# Mutating an antibody Fv against ThiS

The target is the bacterial thiamine biosynthesis protein ThiS: MEIRINGREERRKACSIAELVAGRGLTAGSLIVEHNGRIIKQDDWGEVMLGQGDVLEMLNFVGGG

The starting antibody Fv, numbered sequentially along each chain, is: VH: QVQLVQSGAEVKKTGSSVKVSCKASGYNFGINTVHWVRQAPGQALEWMGHFNPLIDRTKYNDKFKGRVTLTVDRSMSTAYMELSSLRSEDTAMYYCKTQTGFGVYWGQGTMVTVSS VL: DIVMTQSPDSLAVSLGERATINCKSSQSLLYSGNGYRQLTWYQQKPGQPPKLLIYWASTRASGVPDRFSGSGSGTDFTLTISSLQAEDVAVYYCQNYYDGRLTFGQGTKVEIK

Predicted complex (target, then binder):
């Protein structure tokens, strides 16, 4: 399937948001995932399956940096 | 191929505890949530709770709160469900279940029979 | 809590005829954390664990015959078996996911008339 992640097109096999996060080496921490304009709670990531044409925005909240 | 293999059948007395294991293979155990579901003979499926290994969190069906403990052993890729203070109405088939990007997978079931 | 209600509780259908099973949720599954994508149908035969038929309300799992189809959205979902075969005699369950929890319908027993 083809999906857009942080404005960049990617071709990927079927996966959940949880699998995507882990596969990119990201940790849950303060990570926020927005799927097709909706924020998805971390506890729900394993149940949200990505489909063709999906749009993801992945953001880390880091105070002061 | 994803596979969930559960421990064998148990016969228990009322008031005791049971611990069912669910060994996972064919996927990354540290990512996918494991759900526990039971089915009393001739009855519908009933969700007991889950363990989310990605964020180390559990959720329980309030019906079982206080009696169910869900844990994992990551080194052995195994999930555990412990049910305490057993009653005769806890007689059921107990399943573990997970979901991956490729589908939904169930263990073969563990029959737990509770008698006085 | 979300309640999933199936209808009918049992269904007798002649071989080759259409079987239709309904599942209603007490709350809309649309955009409730991808609720409509989490609606799942299972087939269960005696002595076996549930077998995945349909996920995301309408997507057939691998190896499931074309005669099985799922449809619906919001609160109303349907499993259709377009031409009932002998091996389709089973109990069928819908399942919802919401807020970390699974909820199952009470099941629909399908028999040959």
């Amino acid at each position: 399937m083809e999906i857009r992640i942080n404005g960049r097109e990617e071709r990927r096999k079927a996966c959940s948001i949880a699998e995507l996060v882990a596969g990119r080496g990201l940790t849950a921490g303060s990570l926020i995932v927005e799927h097709n304009g909706r924020i998805i709670k971390q506890d729900d990531w394993g149940e949200v399956m990505l489909g063709q044409g999906d749009v993801l925005e992945m953001l880390n909240f880091v105070g002061g940096g | 191929q994803v596979q969930l293999v559960q421990s064998g059948a148990e016969v228990k007395k009322t008031g005791s505890s049971v611990k069912v294991s669910c060994k996972a293979s064919g996927y990354n155990f540290g990512i996918n949530t494991v759900h526990w579901v039971r089915q009393a003979p001739g009855q519908a499926l009933e969700w007991m709770g889950h363990f989310n290994p990605l964020i180390d969190r559990t959720k329980y069906n309030d019906k079982f709160k206080g009696r169910v403990t869900l844990t994992v052993d990551r080194s052995m890729s195994t999930a555990y469900m412990e049910l305490s203070s057993l009653r005769s109405e806890d007689t059921a088939m107990y399943y573990c279940k997970t979901q991956t990007g490729f589908g939904v997978y169930w263990g073969q079931g563990t029959m737990v029979t509770v008698s006085s | 809590d979300i309640v999933m209600t199936q209808s009918p509780d049992s269904l007798a259908v002649s071989l080759g005829e259409r079987a239709t099973i309904n599942c209603k949720s007490s709350q809309s599954l649309l955009y409730s954390g991808n609720g409509y994508r989490q609606l799942t149908w299972y087939q269960q035969k005696p002595g076996q664990p549930p077998k995945l038929l349909i996920y995301w309300a309408s997507t057939r799992a691998s190896g499931v015959p074309d005669r099985f189809s799922g449809s619906g959205s919001g609160t109303d979902f349907t499993l259709t078996i377009s031409s009932l075969q002998a091996e389709d005699v089973a109990v069928y369950y819908c399942q919802n996911y919401y807020d970390g929890r699974l909820t199952f319908g009470q099941g629909t027993k399908v028999e040959i008339k």

All structures here are predicted, and each mutation's effect comes from comparing modelled interfaces rather than from measurement.

## Round 1: heavy G101N

Heavy G101N, in CDR-H3, ranks worse than the starting design and is dropped. The glycine's backbone hydrogen-bonds to target Glu19, whereas the asparagine variant cannot be docked with confidence. Glycine fits tight spaces and unusual backbone angles, and this loop may need one or both.

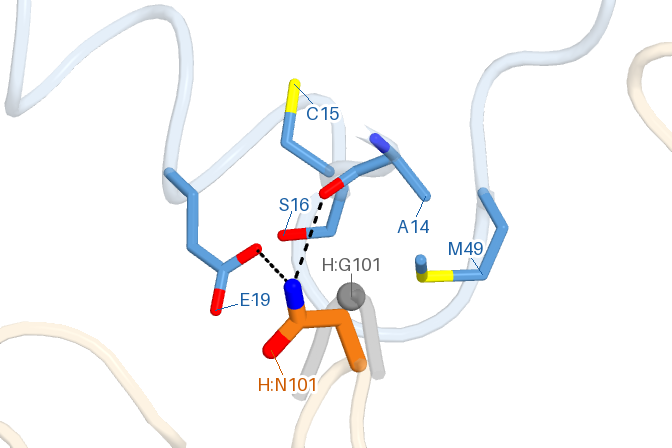
Heavy G101N near target Ser16, Glu19 and Met49, with the old side chain gray, the new one orange and target residues blue. Only one of the repeated predictions is pictured each time, with dashes for its possible hydrogen bonds; the description keeps to bonds found in a majority of the models.

## Round 2: heavy L54V

With heavy L54V, in CDR-H2, the modelled interface deteriorates, so leucine stays. Leucine rests against target Ala18 and Trp45, while valine keeps only the tryptophan. It is probably too short to span this hydrophobic patch.

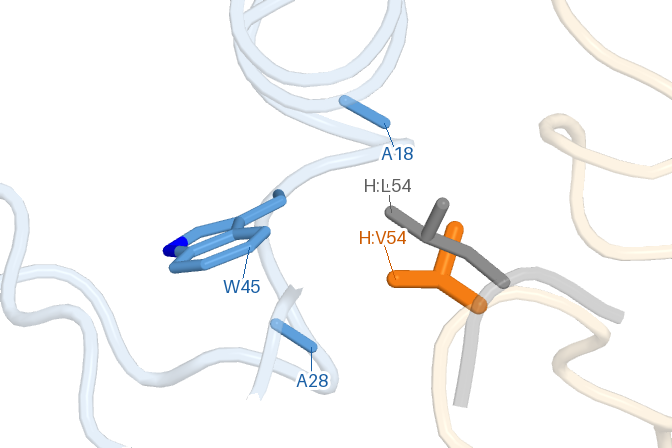
Heavy L54V with target Ala18, Ala28 and Trp45.

## Round 3: heavy F102Y

Heavy F102Y is a better predicted binder and becomes the parent. The CDR-H3 phenylalanine only grazes target Ala14, but tyrosine settles against it. Tyrosine keeps the aromatic ring and adds a hydroxyl, and the closer fit plausibly accounts for the gain.

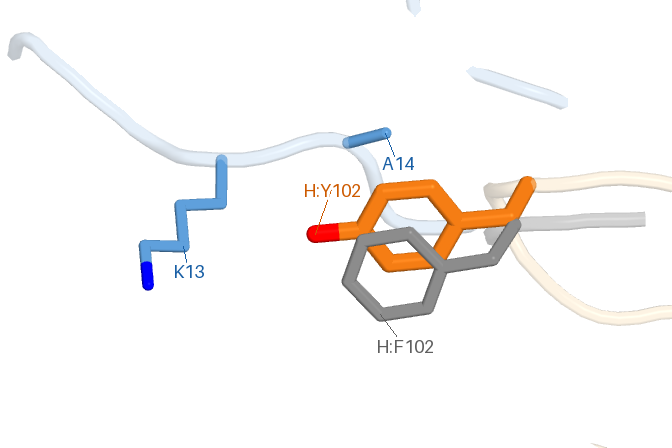
Heavy F102Y beside target Lys13 and Ala14.

## Round 4: light Y31R

Light Y31R, in CDR-L1, ranks better and is carried forward. Tyrosine hardly meets target Arg38, whereas arginine lies against it and makes a hydrogen bond involving the backbone. This brings two positive charges close together, but arginines can stack, and the new contacts seem to outweigh the repulsion.

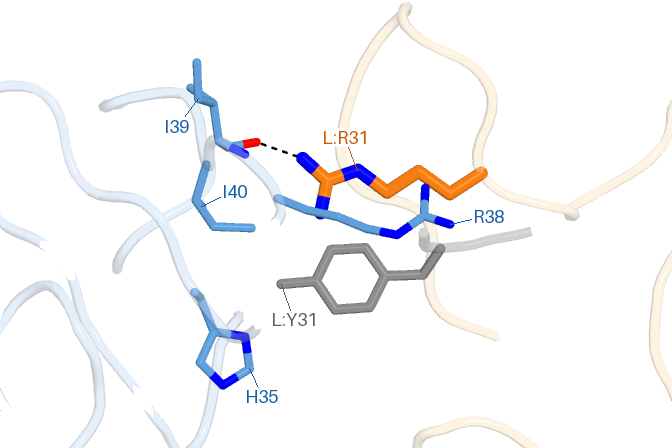
Light Y31R with target His35, Arg38, Ile39 and Ile40.

## Round 5: heavy N32K

Heavy N32K, in CDR-H1, ranks about level with the parent and is not kept. Asparagine hydrogen-bonds to target Glu19. Lysine could in principle form a salt bridge there, yet it finds no lasting partner, and the pose shifts.

Heavy His35 loses its hydrogen bond to target Glu47, heavy Gly101 loses its bond to target Glu19, and heavy Gln99 moves from target Met49 to Gly46. In exchange, heavy Ile55 meets target Ala28 and heavy Thr100 gains a backbone hydrogen bond with target Glu47. The changes appear to cancel.

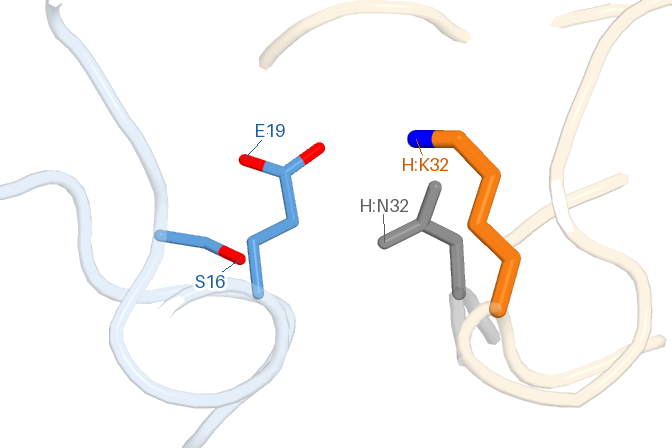
Heavy N32K near target Ser16 and Glu19.

## Round 6: heavy G101W

Heavy G101W is a far poorer predicted binder and is discarded. As with asparagine, the model finds no reliable placement to compare with glycine's backbone bond to target Glu19. The heavier penalty for the bulkier residue suggests there is little room here.

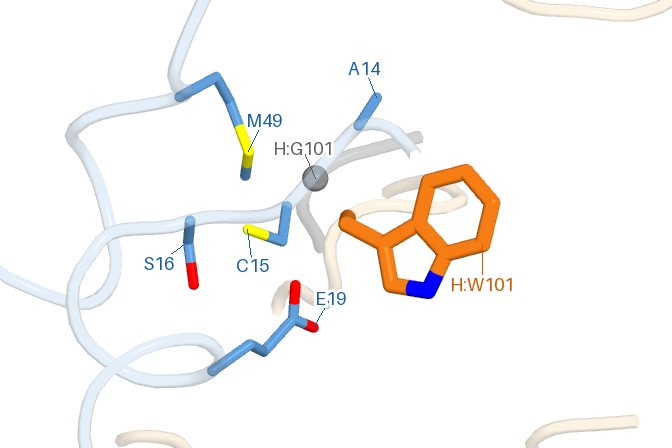
Heavy G101W near target Ser16, Glu19 and Met49.

## Round 7: heavy L54M/T100E

The modelled interface improves with heavy L54M/T100E, and both mutations enter the parent. Methionine, long and flexible, covers target Ala18 and Trp45 just as leucine does. In CDR-H3, a threonine that merely brushes target Glu19 and Met49 gives way to a glutamate close to that same Glu19, normally an unfavorable pairing.

Elsewhere, heavy Asn32 now nestles against target Glu19, and light Ser32 gains a backbone hydrogen bond with target Arg38. These adjustments may contribute, but neither mutation is tested alone, so neither can take the credit.

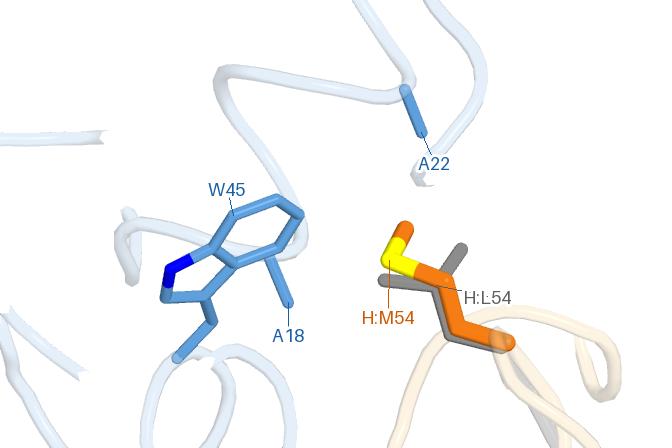
Heavy L54M with target Ala18, Ala22 and Trp45.

## Round 8: heavy Q99R

Heavy Q99R, in CDR-H3, ranks better, giving a new parent. Glutamine leans on target Met49. Arginine keeps that contact, lies along target Glu47 and forms a salt bridge with it. Its long stem and broad, charged tip seem well matched to a methionine beside a carboxylate. Light Gly100 also gains a backbone hydrogen bond to target Asp44, while light Ser32 loses its bond to target Arg38.

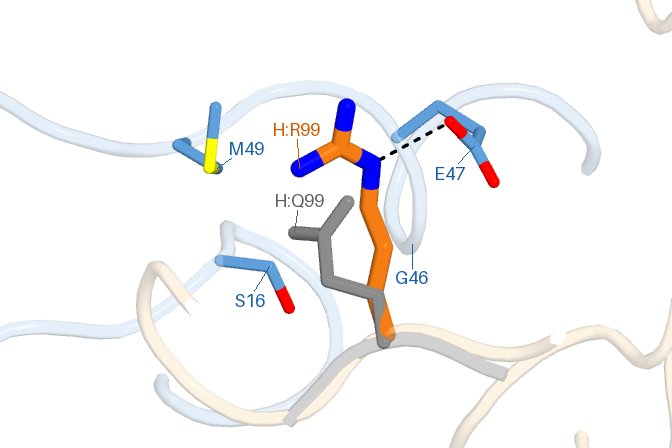
Heavy Q99R with target Gly46, Glu47 and Met49.

## Round 9: light G100L

Light G100L, in CDR-L3, makes a poorer predicted binder, and glycine is retained. Leucine trades the backbone hydrogen bond to target Asp44 for contact with target Asp43 and Asp44, setting a greasy group against two charges.

Target Asp43 loses its hydrogen bonds to heavy His50 and Asn52 and its salt bridge to heavy Lys59. Heavy Arg57 bridges to it instead, heavy Asn52 turns to the backbone of target Gln42, and heavy His35 presses against target Glu47. These replacements apparently fall short of the original polar network.

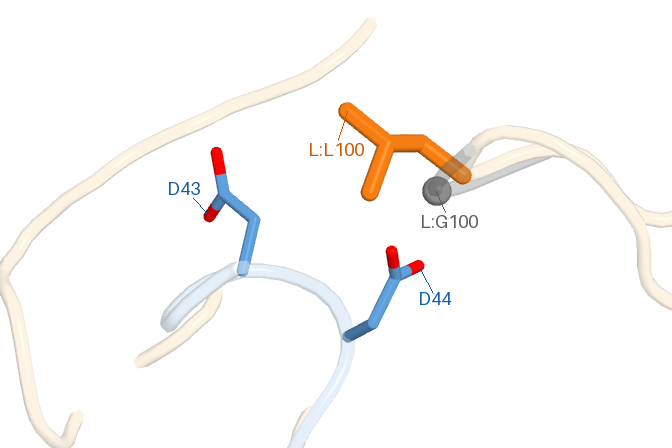
Light G100L beside target Asp43 and Asp44.

## Round 10: light R37M

Light R37M, in CDR-L1, leaves the ranking essentially unchanged, and the parent stands. Arginine hydrogen-bonds to the backbone of target Met49 and forms a salt bridge with target Asp54, while methionine holds no consistent contact. Its neighbors may compensate: light Tyr36 now hydrogen-bonds to target Asp54, and light Asn34 touches target His35.

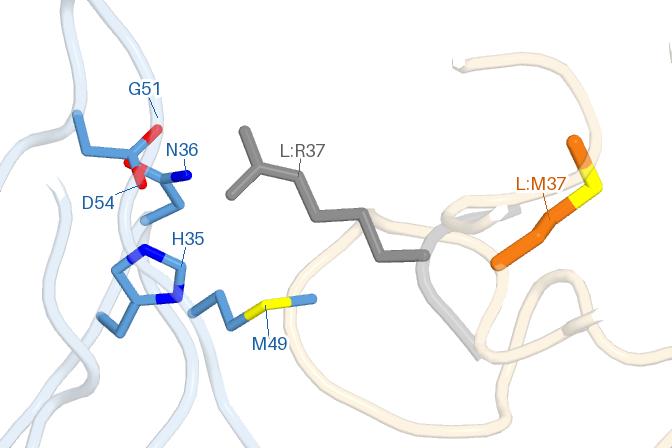
Light R37M with target His35, Met49 and Asp54.

## Round 11: heavy R99I

The modelled interface deteriorates with heavy R99I, which is set aside. Short, branched and uncharged, isoleucine only skims target Gly46 and Glu47, giving up arginine's salt bridge and its contact with target Met49. Hydrogen bonds also disappear between heavy Asn32 and target Glu19, heavy His35 and target Glu47, and heavy Tyr102 and the backbone of target Leu50. The arginine may help hold the surrounding loops in place.

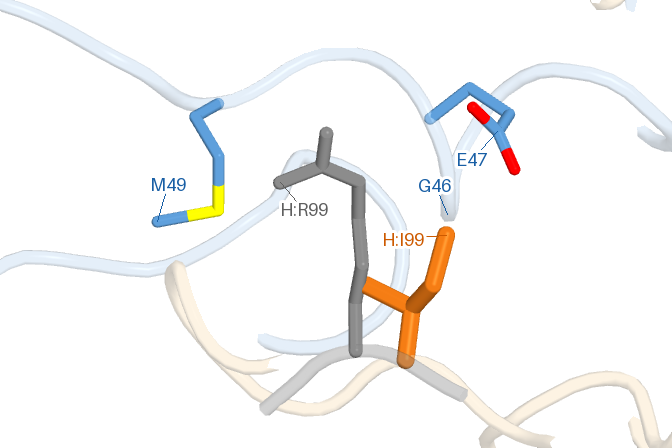
Heavy R99I with target Gly46, Glu47 and Met49.

## Round 12: heavy N52Y

Heavy N52Y, in CDR-H2, ranks worse and goes no further. Asparagine hydrogen-bonds to target Asp43, whereas tyrosine lies against that residue and bonds to the backbone of target Gln42.

As in round 9, heavy His50 and Lys59 let go of target Asp43 while heavy Arg57 forms a salt bridge with it. Light Arg37 also loses its bond to the backbone of target Met49. The ring probably crowds a site better served by a small polar group.

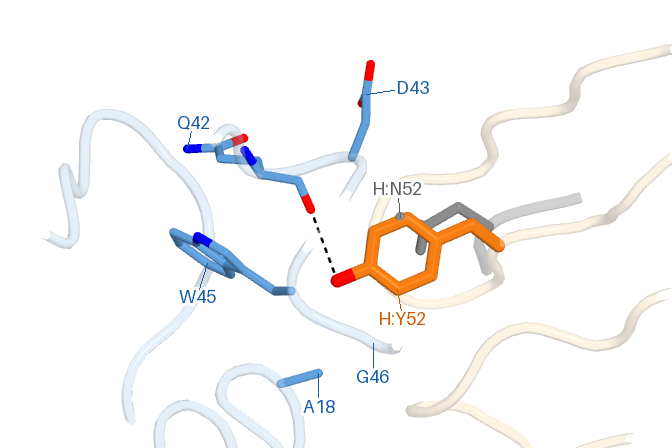
Heavy N52Y with target Gln42, Asp43 and Trp45.

## Round 13: heavy I31E

With heavy I31E, in CDR-H1, the design ranks far worse, so isoleucine remains. Isoleucine covers Ala18, Glu19 and Ala22 on a target helix. Glutamate still touches the last two, but it loses Ala18 and brings a negative charge up to Glu19. Repulsion and reduced hydrophobic contact are the likely causes.

The light chain is affected too: its Arg37 loses both target Met49 and Asp54, and its Trp56 comes away from target Gly51.

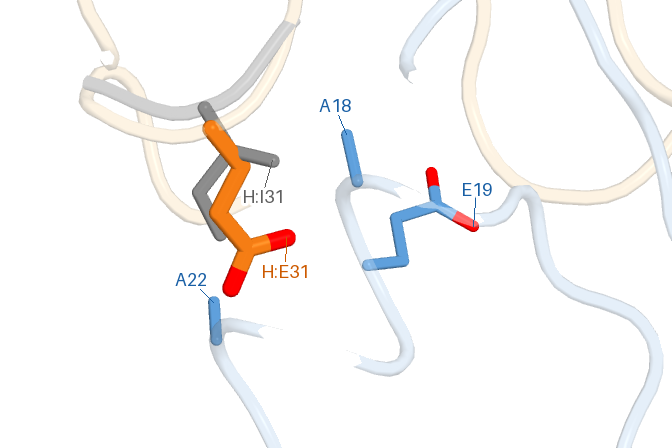
Heavy I31E against target Ala18, Glu19 and Ala22.

## Round 14: heavy R99K

Heavy R99K yields a poorer predicted binder and is not adopted. Lysine preserves the salt bridge to target Glu47 and the packing against target Glu47 and Met49, so the contacts do not explain the drop. Arginine's flat guanidinium group may simply fit better than lysine's compact amine.

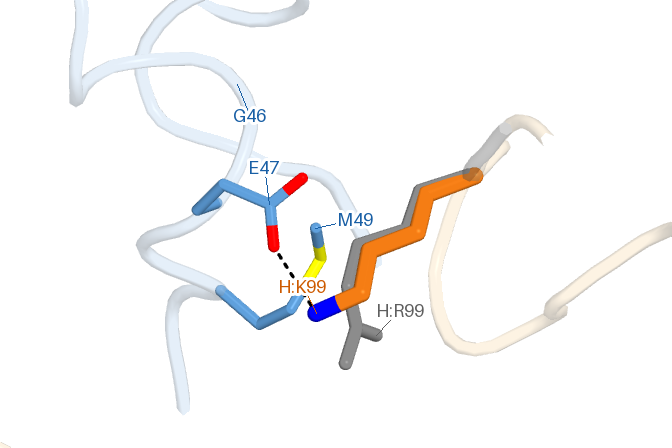
Heavy R99K with target Gly46, Glu47 and Met49.

## Round 15: heavy R57Q

The modelled interface holds steady with heavy R57Q, in CDR-H2, and the parent keeps its arginine. That residue only just reaches target Asp43, and glutamine has no persistent contact, so there was probably little to lose.

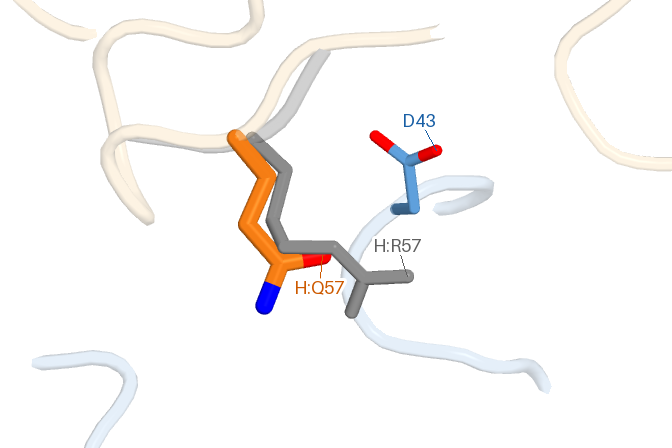
Heavy R57Q near target Asp43.

## Round 16: heavy I31V

Heavy I31V ranks about the same as the parent and is not carried forward. Valine is one carbon smaller but still covers target Ala18, Glu19 and Ala22. Alongside the glutamate result, this suggests that nonpolar character matters more here than exact size.

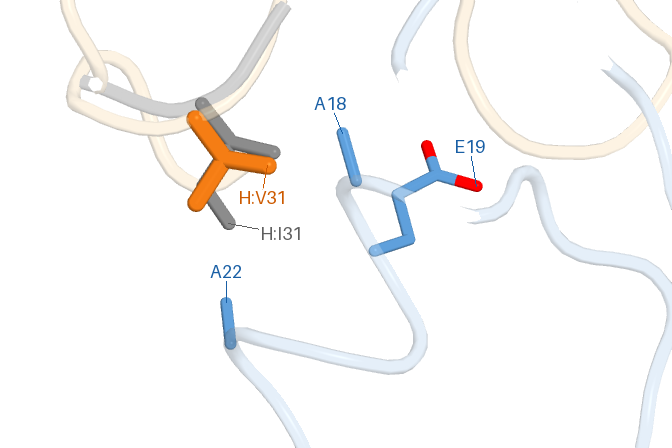
Heavy I31V against target Ala18, Glu19 and Ala22.

## What ThiS wants from a binder

The best design is the parent from round 8, carrying heavy L54M/Q99R/T100E/F102Y and light Y31R. It ranks far better than the start, and its interface is predicted with confidence.

Its sequence is: VH: QVQLVQSGAEVKKTGSSVKVSCKASGYNFGINTVHWVRQAPGQALEWMGHFNPMIDRTKYNDKFKGRVTLTVDRSMSTAYMELSSLRSEDTAMYYCKTREGYGVYWGQGTMVTVSS VL: DIVMTQSPDSLAVSLGERATINCKSSQSLLRSGNGYRQLTWYQQKPGQPPKLLIYWASTRASGVPDRFSGSGSGTDFTLTISSLQAEDVAVYYCQNYYDGRLTFGQGTKVEIK

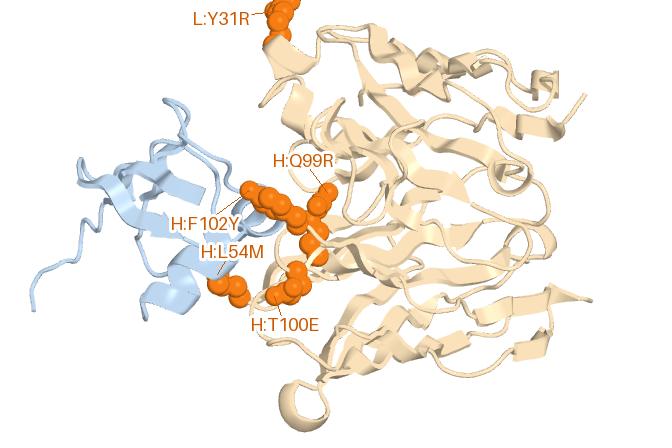
The final complex, with the target pale blue, the binder pale orange and side chains that differ from the start as orange spheres.

The predictions favor precisely fitted polar partners for the target's acidic stretch. Heavy His50, Asn52 and Lys59 surround target Asp43, light Tyr97 and Gly100 bond to target Asp44, and heavy His35 and Arg99 hold target Glu47. At heavy position 99, arginine is preferred to glutamine, isoleucine and even lysine.

They also favor covering the nonpolar patches. Isoleucine or valine suits heavy position 31, over target Ala18 and Ala22. Heavy position 54 wants the reach of leucine or methionine to span target Ala18 and Trp45. Aromatic residues gather around target Met49: light Tyr55, light Trp56 and heavy Tyr102, which also touches target Ala14 and bonds to the backbone of target Leu50.

Arginine is favored over tyrosine at light position 31, although its contact with target Arg38 is not evident in the final model. Heavy positions 32 and 57 and light position 37 each tolerate the substitution tried.

The changes to avoid, by these predictions, are replacing heavy Gly101, adding bulk at heavy position 52 or light position 100, shortening heavy position 54, and placing an acid at heavy position 31. Nearby like charges need judging case by case, since the best design accommodates heavy Glu100 close to target Glu19.